A single arginine on our target, a transcription regulator from Bacillota, draws a cluster of the binder's acidic side chains around it. The binder is a helical miniprotein of 90 residues.

Target: MKLDFSVAVHSILYLDAHRPNKVSSRELAQSLNLNPVMIRNILSVLHKQGYLIGTVGKNGGYQLEKELTAMNLGDLYDLTIPPTISYARFITGPSKTDERVGQSPIATNISETLTDLFTVADRQYREYYHQFTMADLKEDLHHHGYFLAKEAHLES

Starting binder: MEELRRNLAEGLADLQRLEREYSLYLPNDHEDLQDIRVQKLLVGGYLAQVNNFPDAVSDGLVAKMENFLEVKEQDGKYYEEDLAEAKRRH

Folding the sequences together gives this model.
């Protein structure tokens, strides 16, 4: 589970429920149970990409700029959790300069093989989210009837 | 990459200075001091990533690090103002 994506989703839902009021990063941090600094970083990313309006920073206040139907979950996921371009810390086998490279198919190819495997899996995982919008998520939240929202006013 | 590394190192040094000065003029449980400490940890972590695992730092991760430095600069303006006020009262 990627925390930055959860922060974005929760913040957007909270801001939607509190329209047309501006909401501070401290108020969002209380709702998310996280440090305000972590929230402000994600809010700044969302602001730059046109999801939010308001004043960025510790004393800022935020509102949504877009409708939930215009917010693709896959786009939000990609924005908050950028695709990995190097799997070096998840890959085994000899380094590129190791003398063992070229001595066997395993030593020569394992790094690229694992990289390809992880790249395809990551692409498929992300594609799941591209099927949905924030409006779909809000509807599922209300339809399931779970009750976190009495304090957050999401059911209102 | 070298510009990002320099900016992270400078940002860390700025936060270390702010932490030290806040500790001298403001209560140890001051809300802003806690925020500065969190920012310091995050910048330090980014710097360690860039120094130790540069090949794993994607363009997307660079963008997140640069965005964090901008947030740090924006917050920093308020930290400097509050620090200056605390110094006048000391």
């Amino acid at each position: 589970m990627k925390l930055d994506f959860s922060v974005a989703v929760h913040s957007i839902l909270y801001l939607d429920a509190h329209r047309p009021n501006k909401v501070s990063s401290r108020e969002l941090a209380q709702s998310l149970n996280l440090n305000p600094v972590m929230i402000r970083n994600i809010l700044s990313v969302l602001h730059k990409q046109g999801y939010l309006i308001g004043t960025v920073g510790k004393n800022g206040g935020y509102q949504l700029e877009k409708e939930l139907t215009a917010m693709n979950l896959g786009d939000l996921y990609d924005l908050t959790i950028p695709p990995t371009i190097s799997y070096a810390r998840f890959i085994t086998g000899p380094s590129k300069t190791d003398e063992r490279v070229g001595q066997s198919p395993i030593a020569t190819n394992i790094s690229e093989t694992l990289t390809d495997l992880f790249t395809v899996a990551d692409r498929q995982y992300r594609e799941y989210y591209h099927q949905f919008t924030m409006a779909d998520l809000k509807e599922d939240l209300h339809h399931h009837g779970y009750f976190l929202a009495k304090e957050a006013h999401l059911e209102s | 990459m070298e510009e990002l590394r320099r900016n992270l190192a400078e940002g860390l040094a700025d936060l270390q200075r702010l932490e030290r000065e806040y500790s001298l003029y403001l209560p140890n449980d001051h809300e802003d001091l806690q925020d500065i400490r969190v920012q310091k940890l995050l910048v330090g972590g980014y710097l360690a990533q860039v120094n130790n695992f540069p090949d794993a730092v994607s363009d997307g991760l660079v963008a997140k690090m640069e965005n964090f430095l901008e947030v740090k600069e924006q917050d920093g303006k308020y930290y400097e103002e509050d620090l200056a006020e605390a110094k006048r009262r000391h």

That arginine is R26, and its partners are binder E31, D32 and D35. Every structure and binding verdict here is computed, not measured. Each step edits the best design so far, called the reference.

Binder F53, in a loop, has no steady target contact. With F53Y, is predicted binding tightened or loosened? Seemingly neither, so the reference stays. The tyrosine rests against target R89, and binder D82 pairs with target K58, to no evident benefit.

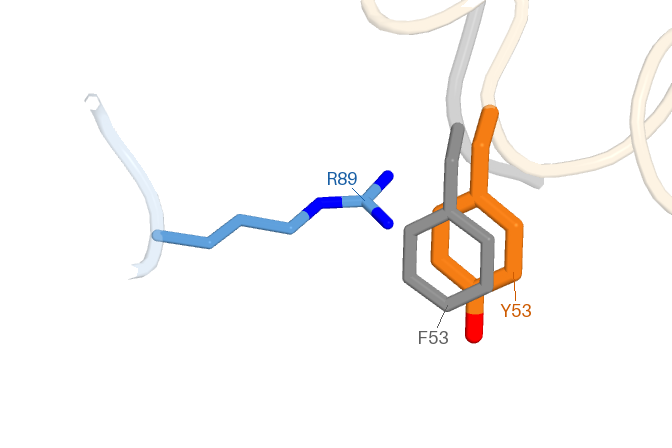
F53Y beside target R89, with the old side chain gray, the new one orange and target residues blue. Only one of the repeated predictions is pictured each time, with dashes for its possible hydrogen bonds; the description keeps to bonds found in a majority of the models.

Binder V43, in helix 2, also lacks steady contact. How would V43I+F53Y fare? Likely better, and it becomes the reference. The Y53 and D82 contacts recur, while binder F68 eases off target N41. Adding I43 makes the difference, alone or with the tyrosine, yet it finds no target partner, so the contacts don't explain why.

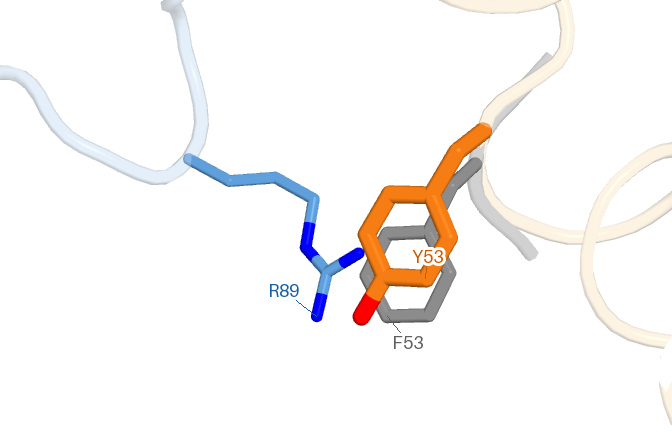
F53Y beside target R89.

Binder L42, in helix 2, grazes target V37 and N41, and binder loop residue V57 grazes target I85. Does L42V+V57Y attach better? No, it is predicted to attach less well. V42 brushes target M38 and Y57 still only skims I85. Contacts appear elsewhere, leaving the cause unclear.

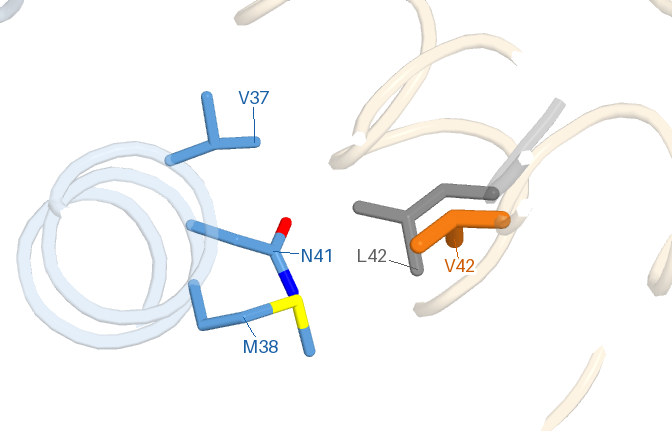
L42V with target V37, M38 and N41.

Binder loop residue S58 lies against target I85, while F68, in helix 3, brushes target N41. Does S58L+F68R bring stronger binding? No, predicted binding weakens sharply. The binder cannot be placed reliably, so we can neither read new contacts nor blame one edit.

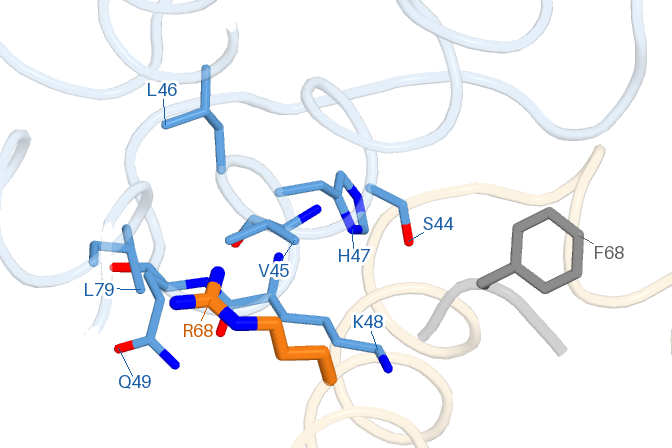
F68R, laid onto the earlier design's pose, near target S44, V45, K48 and L79.

Binder Q34, in helix 2, has no steady partner, and loop residue A56 skims target I85 and S86. Does Q34E+A56E tighten or loosen modelled binding? It tightens, by the look of it, and both edits carry forward. E56 lies against target R89 and forms a salt bridge, while E34 grazes target N35. The charge pair is a plausible cause, though neither edit is isolated.

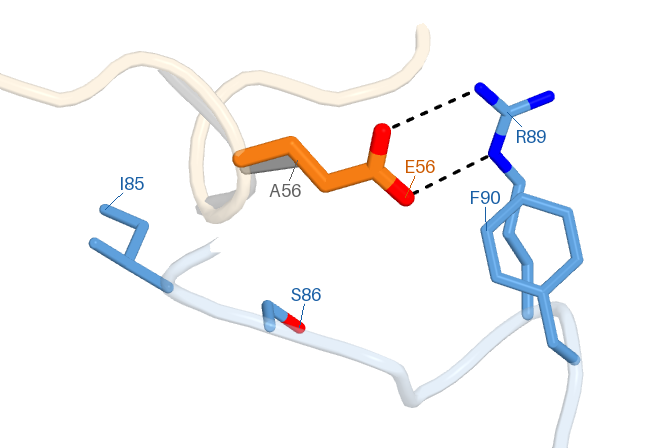
A56E with target I85, S86, R89 and F90.

Binder Q39, in helix 2, leans on target V37. How would Q39E fare? Likely on par with the reference, which stays. E39 keeps that contact, but salt bridges from binder D32 to target R26 and binder D35 to target R40 drop out, apparently at little cost.

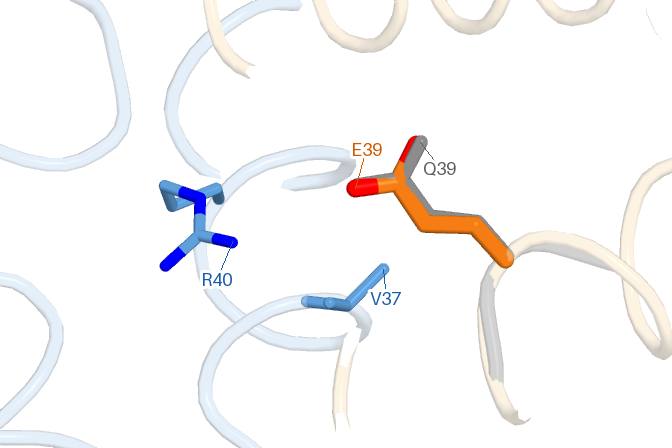
Q39E with target V37 and R40.

Return to binder L42, lightly touching target V37 and N41. After L42V alone, does the binder attach better? No, less well, by prediction. Valine only grazes target M38, although binder F68 now meets target V37. Valine's shorter reach, or its poorer fit in helices, may be responsible.

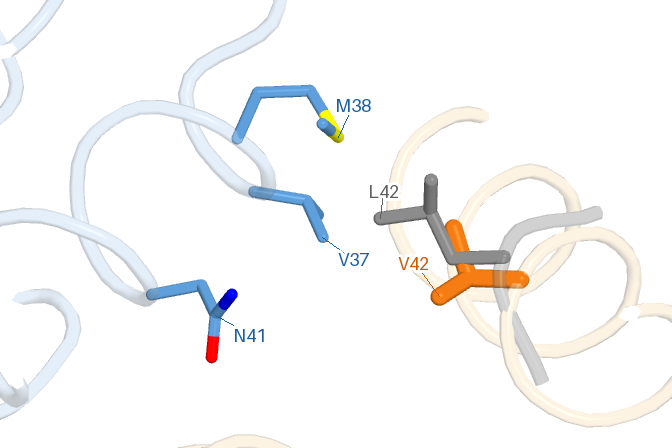
L42V with target V37, M38 and N41.

Binder E31, in helix 2, forms a salt bridge with target R26, and Q74, in helix 3, skims target V56 and G57. Does E31Y+Q74F strengthen binding? No, computed binding weakens. The rings settle against R26 and V56, but that bridge goes, and binder D75 stops packing against target R40. Perhaps the new packing cannot repay the lost charge pair, though either edit could be at fault.

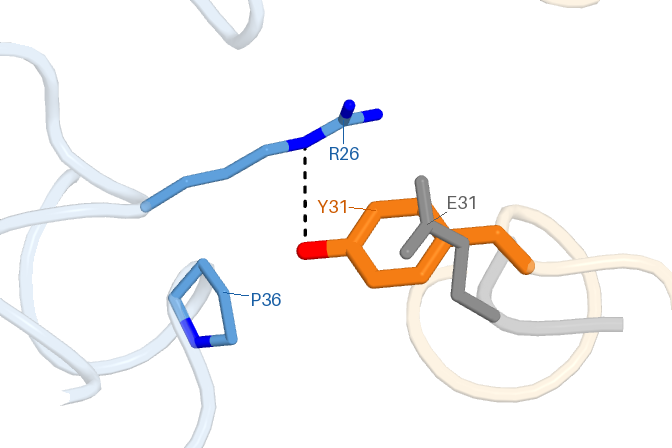
E31Y with target R26 and P36.

Binder V38, in helix 2, sits against target N35 and V37. With V38G, is the predicted grip tighter or looser? Looser, it appears. Glycine scarcely reaches N35, binder D32 and D35 lose their bridges to target R26, and D35 loses its hydrogen bond to target N35. Glycine probably both removes packing and makes the helix less stable.

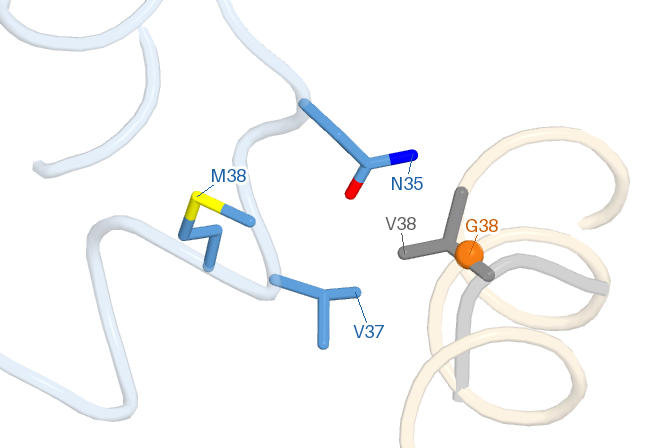
V38G with target N35, V37 and M38.

Binder F68 still only brushes target N41. Were the binder to carry F68S, how would it fare? Likely far better, and this becomes the reference. S68 and binder Q39 both hydrogen-bond to N41, and binder V71 settles on target R40, though E31 loses some packing on target R26. A small hydroxyl group seems to suit the asparagine's amide better than a bulky ring does.

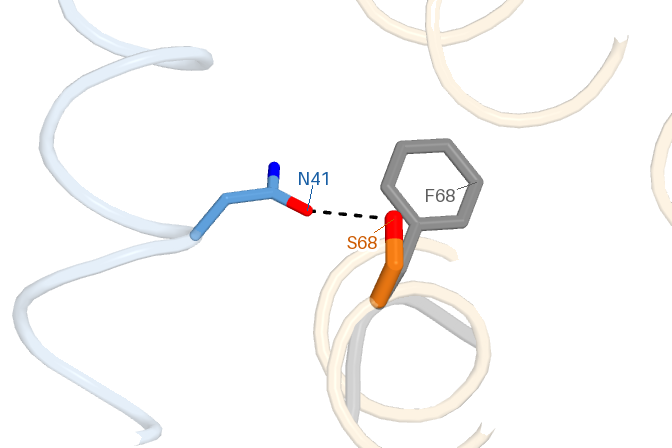
F68S beside target N41.

Binder S58 rests on target I85. Does S58M help the binder attach? No, it is predicted to attach far less well. Methionine finds no steady contact, and binder Q39, D55 and E56 lose their polar links to target N41, S86 and R89, respectively, despite new packing elsewhere. The loop may lack room for a larger residue, which would also fit the earlier variant containing S58L.

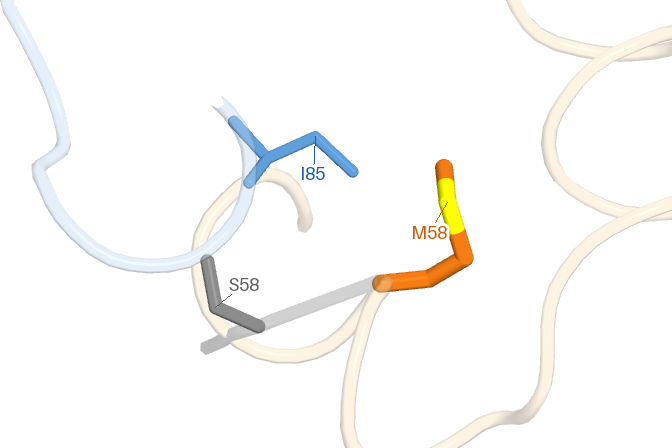
S58M beside target I85, with the old binder laid onto the new pose.

Binder L42 now lies against target N41, and loop residue D55 hydrogen-bonds to target S86. Does L42R+D55L bring stronger binding? No, modelled binding falls steeply. R42 pairs with target D4 and hydrogen-bonds to N41, but binder Q39 loses its own bond there, and L55 merely skims target I85 and S86. The lost hydrogen bonds may matter, but we cannot divide the blame.

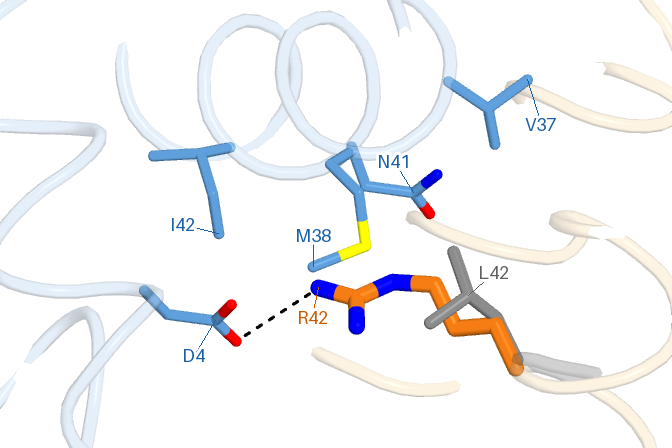
L42R with target D4, V37, M38, N41 and I42.

Binder E56 holds target R89 through packing and a salt bridge. With E56Y, is predicted binding tightened or loosened? Loosened, by the look of it. Tyrosine lies against target S86 and R89 and bonds to the latter's backbone, but the bridge disappears, along with hydrogen bonds from binder Q39 and D55. Charge seems more valuable here than added surface.

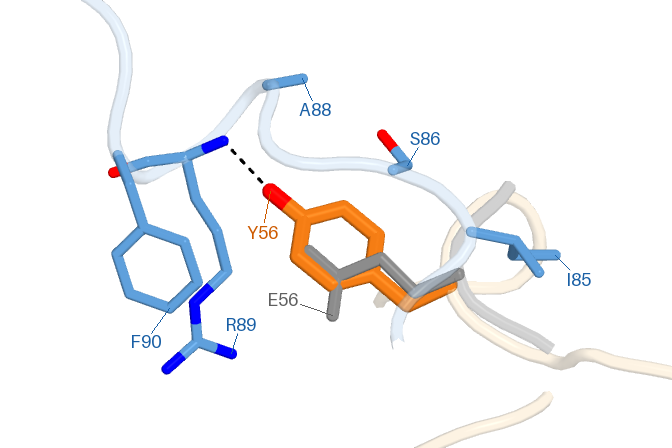
E56Y with target I85, S86, A88, R89 and F90.

In binder helix 2, D32 bridges to target R26 and K58, while D35 bridges to target R26 and R40 and also contacts target N35 and V37. How would D32Y+D35S fare? Likely far worse than the reference. Y32 packs against K58 and hydrogen-bonds to it, S35 hardly reaches the target, and binder Q39 and S68 release target N41. Removing both acids plausibly leaves this basic patch poorly matched.

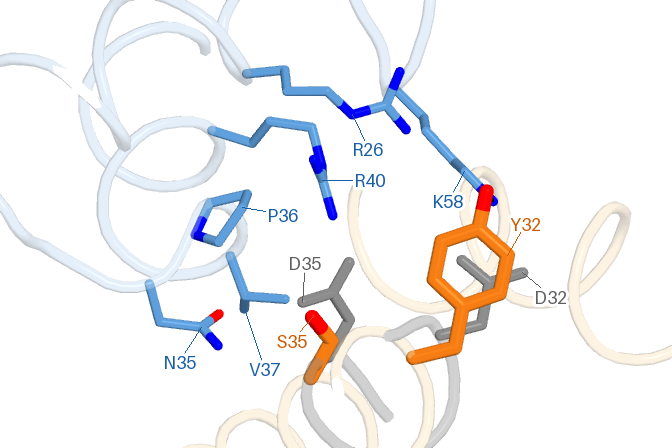
D32Y+D35S with target R26, N35, V37, R40 and K58.

In binder helix 3, V71 leans on target R40 and Y78 on target K58. After V71D+Y78H, does the binder attach better? No, far less well, by prediction, and no trustworthy arrangement emerges. Both original residues may cover the hydrocarbon stems of those basic side chains, but we have no new contacts to test that idea.

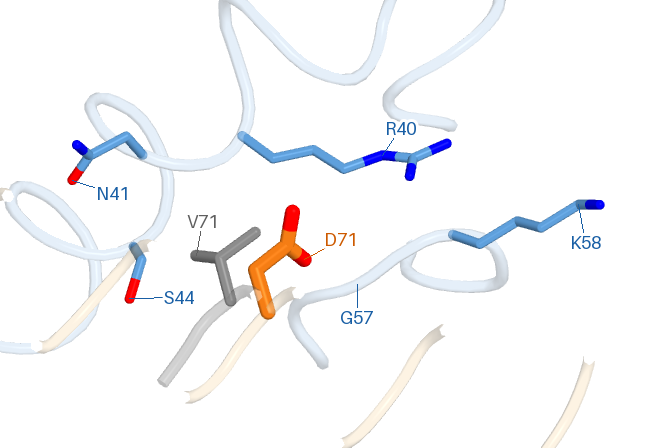
V71D with target R40, N41, S44 and K58.

Binder A9, in helix 1, has no steady contact, while K64, in helix 3, pairs with target D4, bonds to the backbone of target T80 and lies against T80 and P82. Does A9L+K64Y strengthen binding? No, computed binding weakens greatly. Y64 hydrogen-bonds to D4 and touches target V45 and T80, but the salt bridge goes, as do the bonds from binder Q39 and S68 to target N41. Losing lysine is the likelier cause, though L9, still without a partner, could act indirectly.

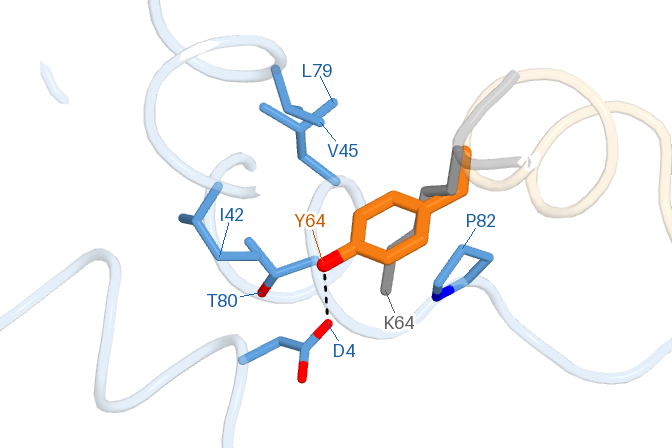
K64Y with target D4, V45, T80 and P82.

Consider again binder D35, bridging to target R26 and R40. With D35S alone, is predicted binding tightened or loosened? Seemingly neither, and the reference stays. Serine gives up the bridges but keeps the hydrogen bond to target N35 and the packing on V37. The earlier drop with D32Y+D35S therefore probably needs D32Y, alone or in combination.

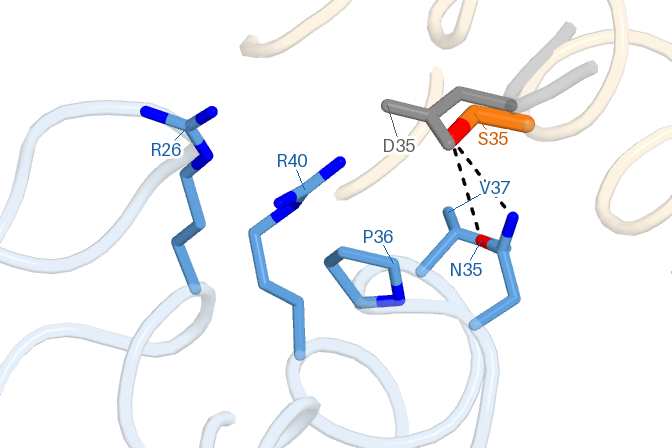
D35S with target R26, N35, V37 and R40.

The best design carries Q34E+V43I+F53Y+A56E+F68S. It has a confidently modelled interface and is predicted to bind far better than the start.

Final binder: MEELRRNLAEGLADLQRLEREYSLYLPNDHEDLEDIRVQKLLIGGYLAQVNNYPDEVSDGLVAKMENSLEVKEQDGKYYEEDLAEAKRRH

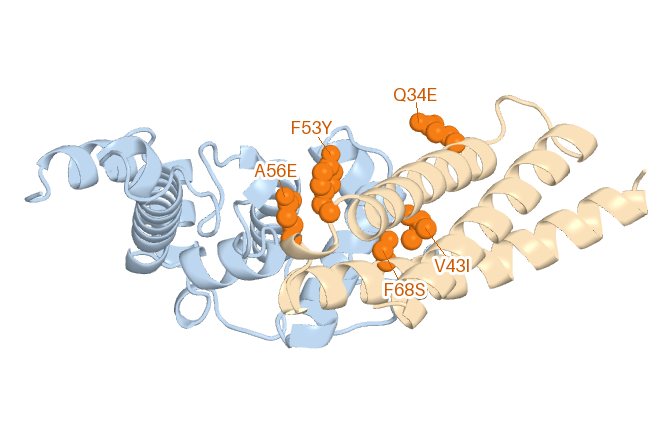
The final complex, with the target pale blue, the binder pale orange and the side chains changed from the start as orange spheres.

So what does this target want? The predictions favor acids facing its basic residues, most clearly binder E56 opposite target R89, and probably E31 and D32 around target R26 and K58. Not every bridge is essential, since binder position 35 tolerates serine. They also favor serine at binder position 68, joining Q39 at target N41, a small residue at 58 against target I85, and hydrophobic V38 and L42 along helix 2. Paired edits suggest, less firmly, keeping binder K64 opposite target D4, D55 at target S86, and V71 and Y78 against target R40 and K58.

On the binder, the predictions disfavor bulk at 58 or 68, trimming at 38 or 42, and trading charge pairs for aromatic rings, even when those rings make new contacts.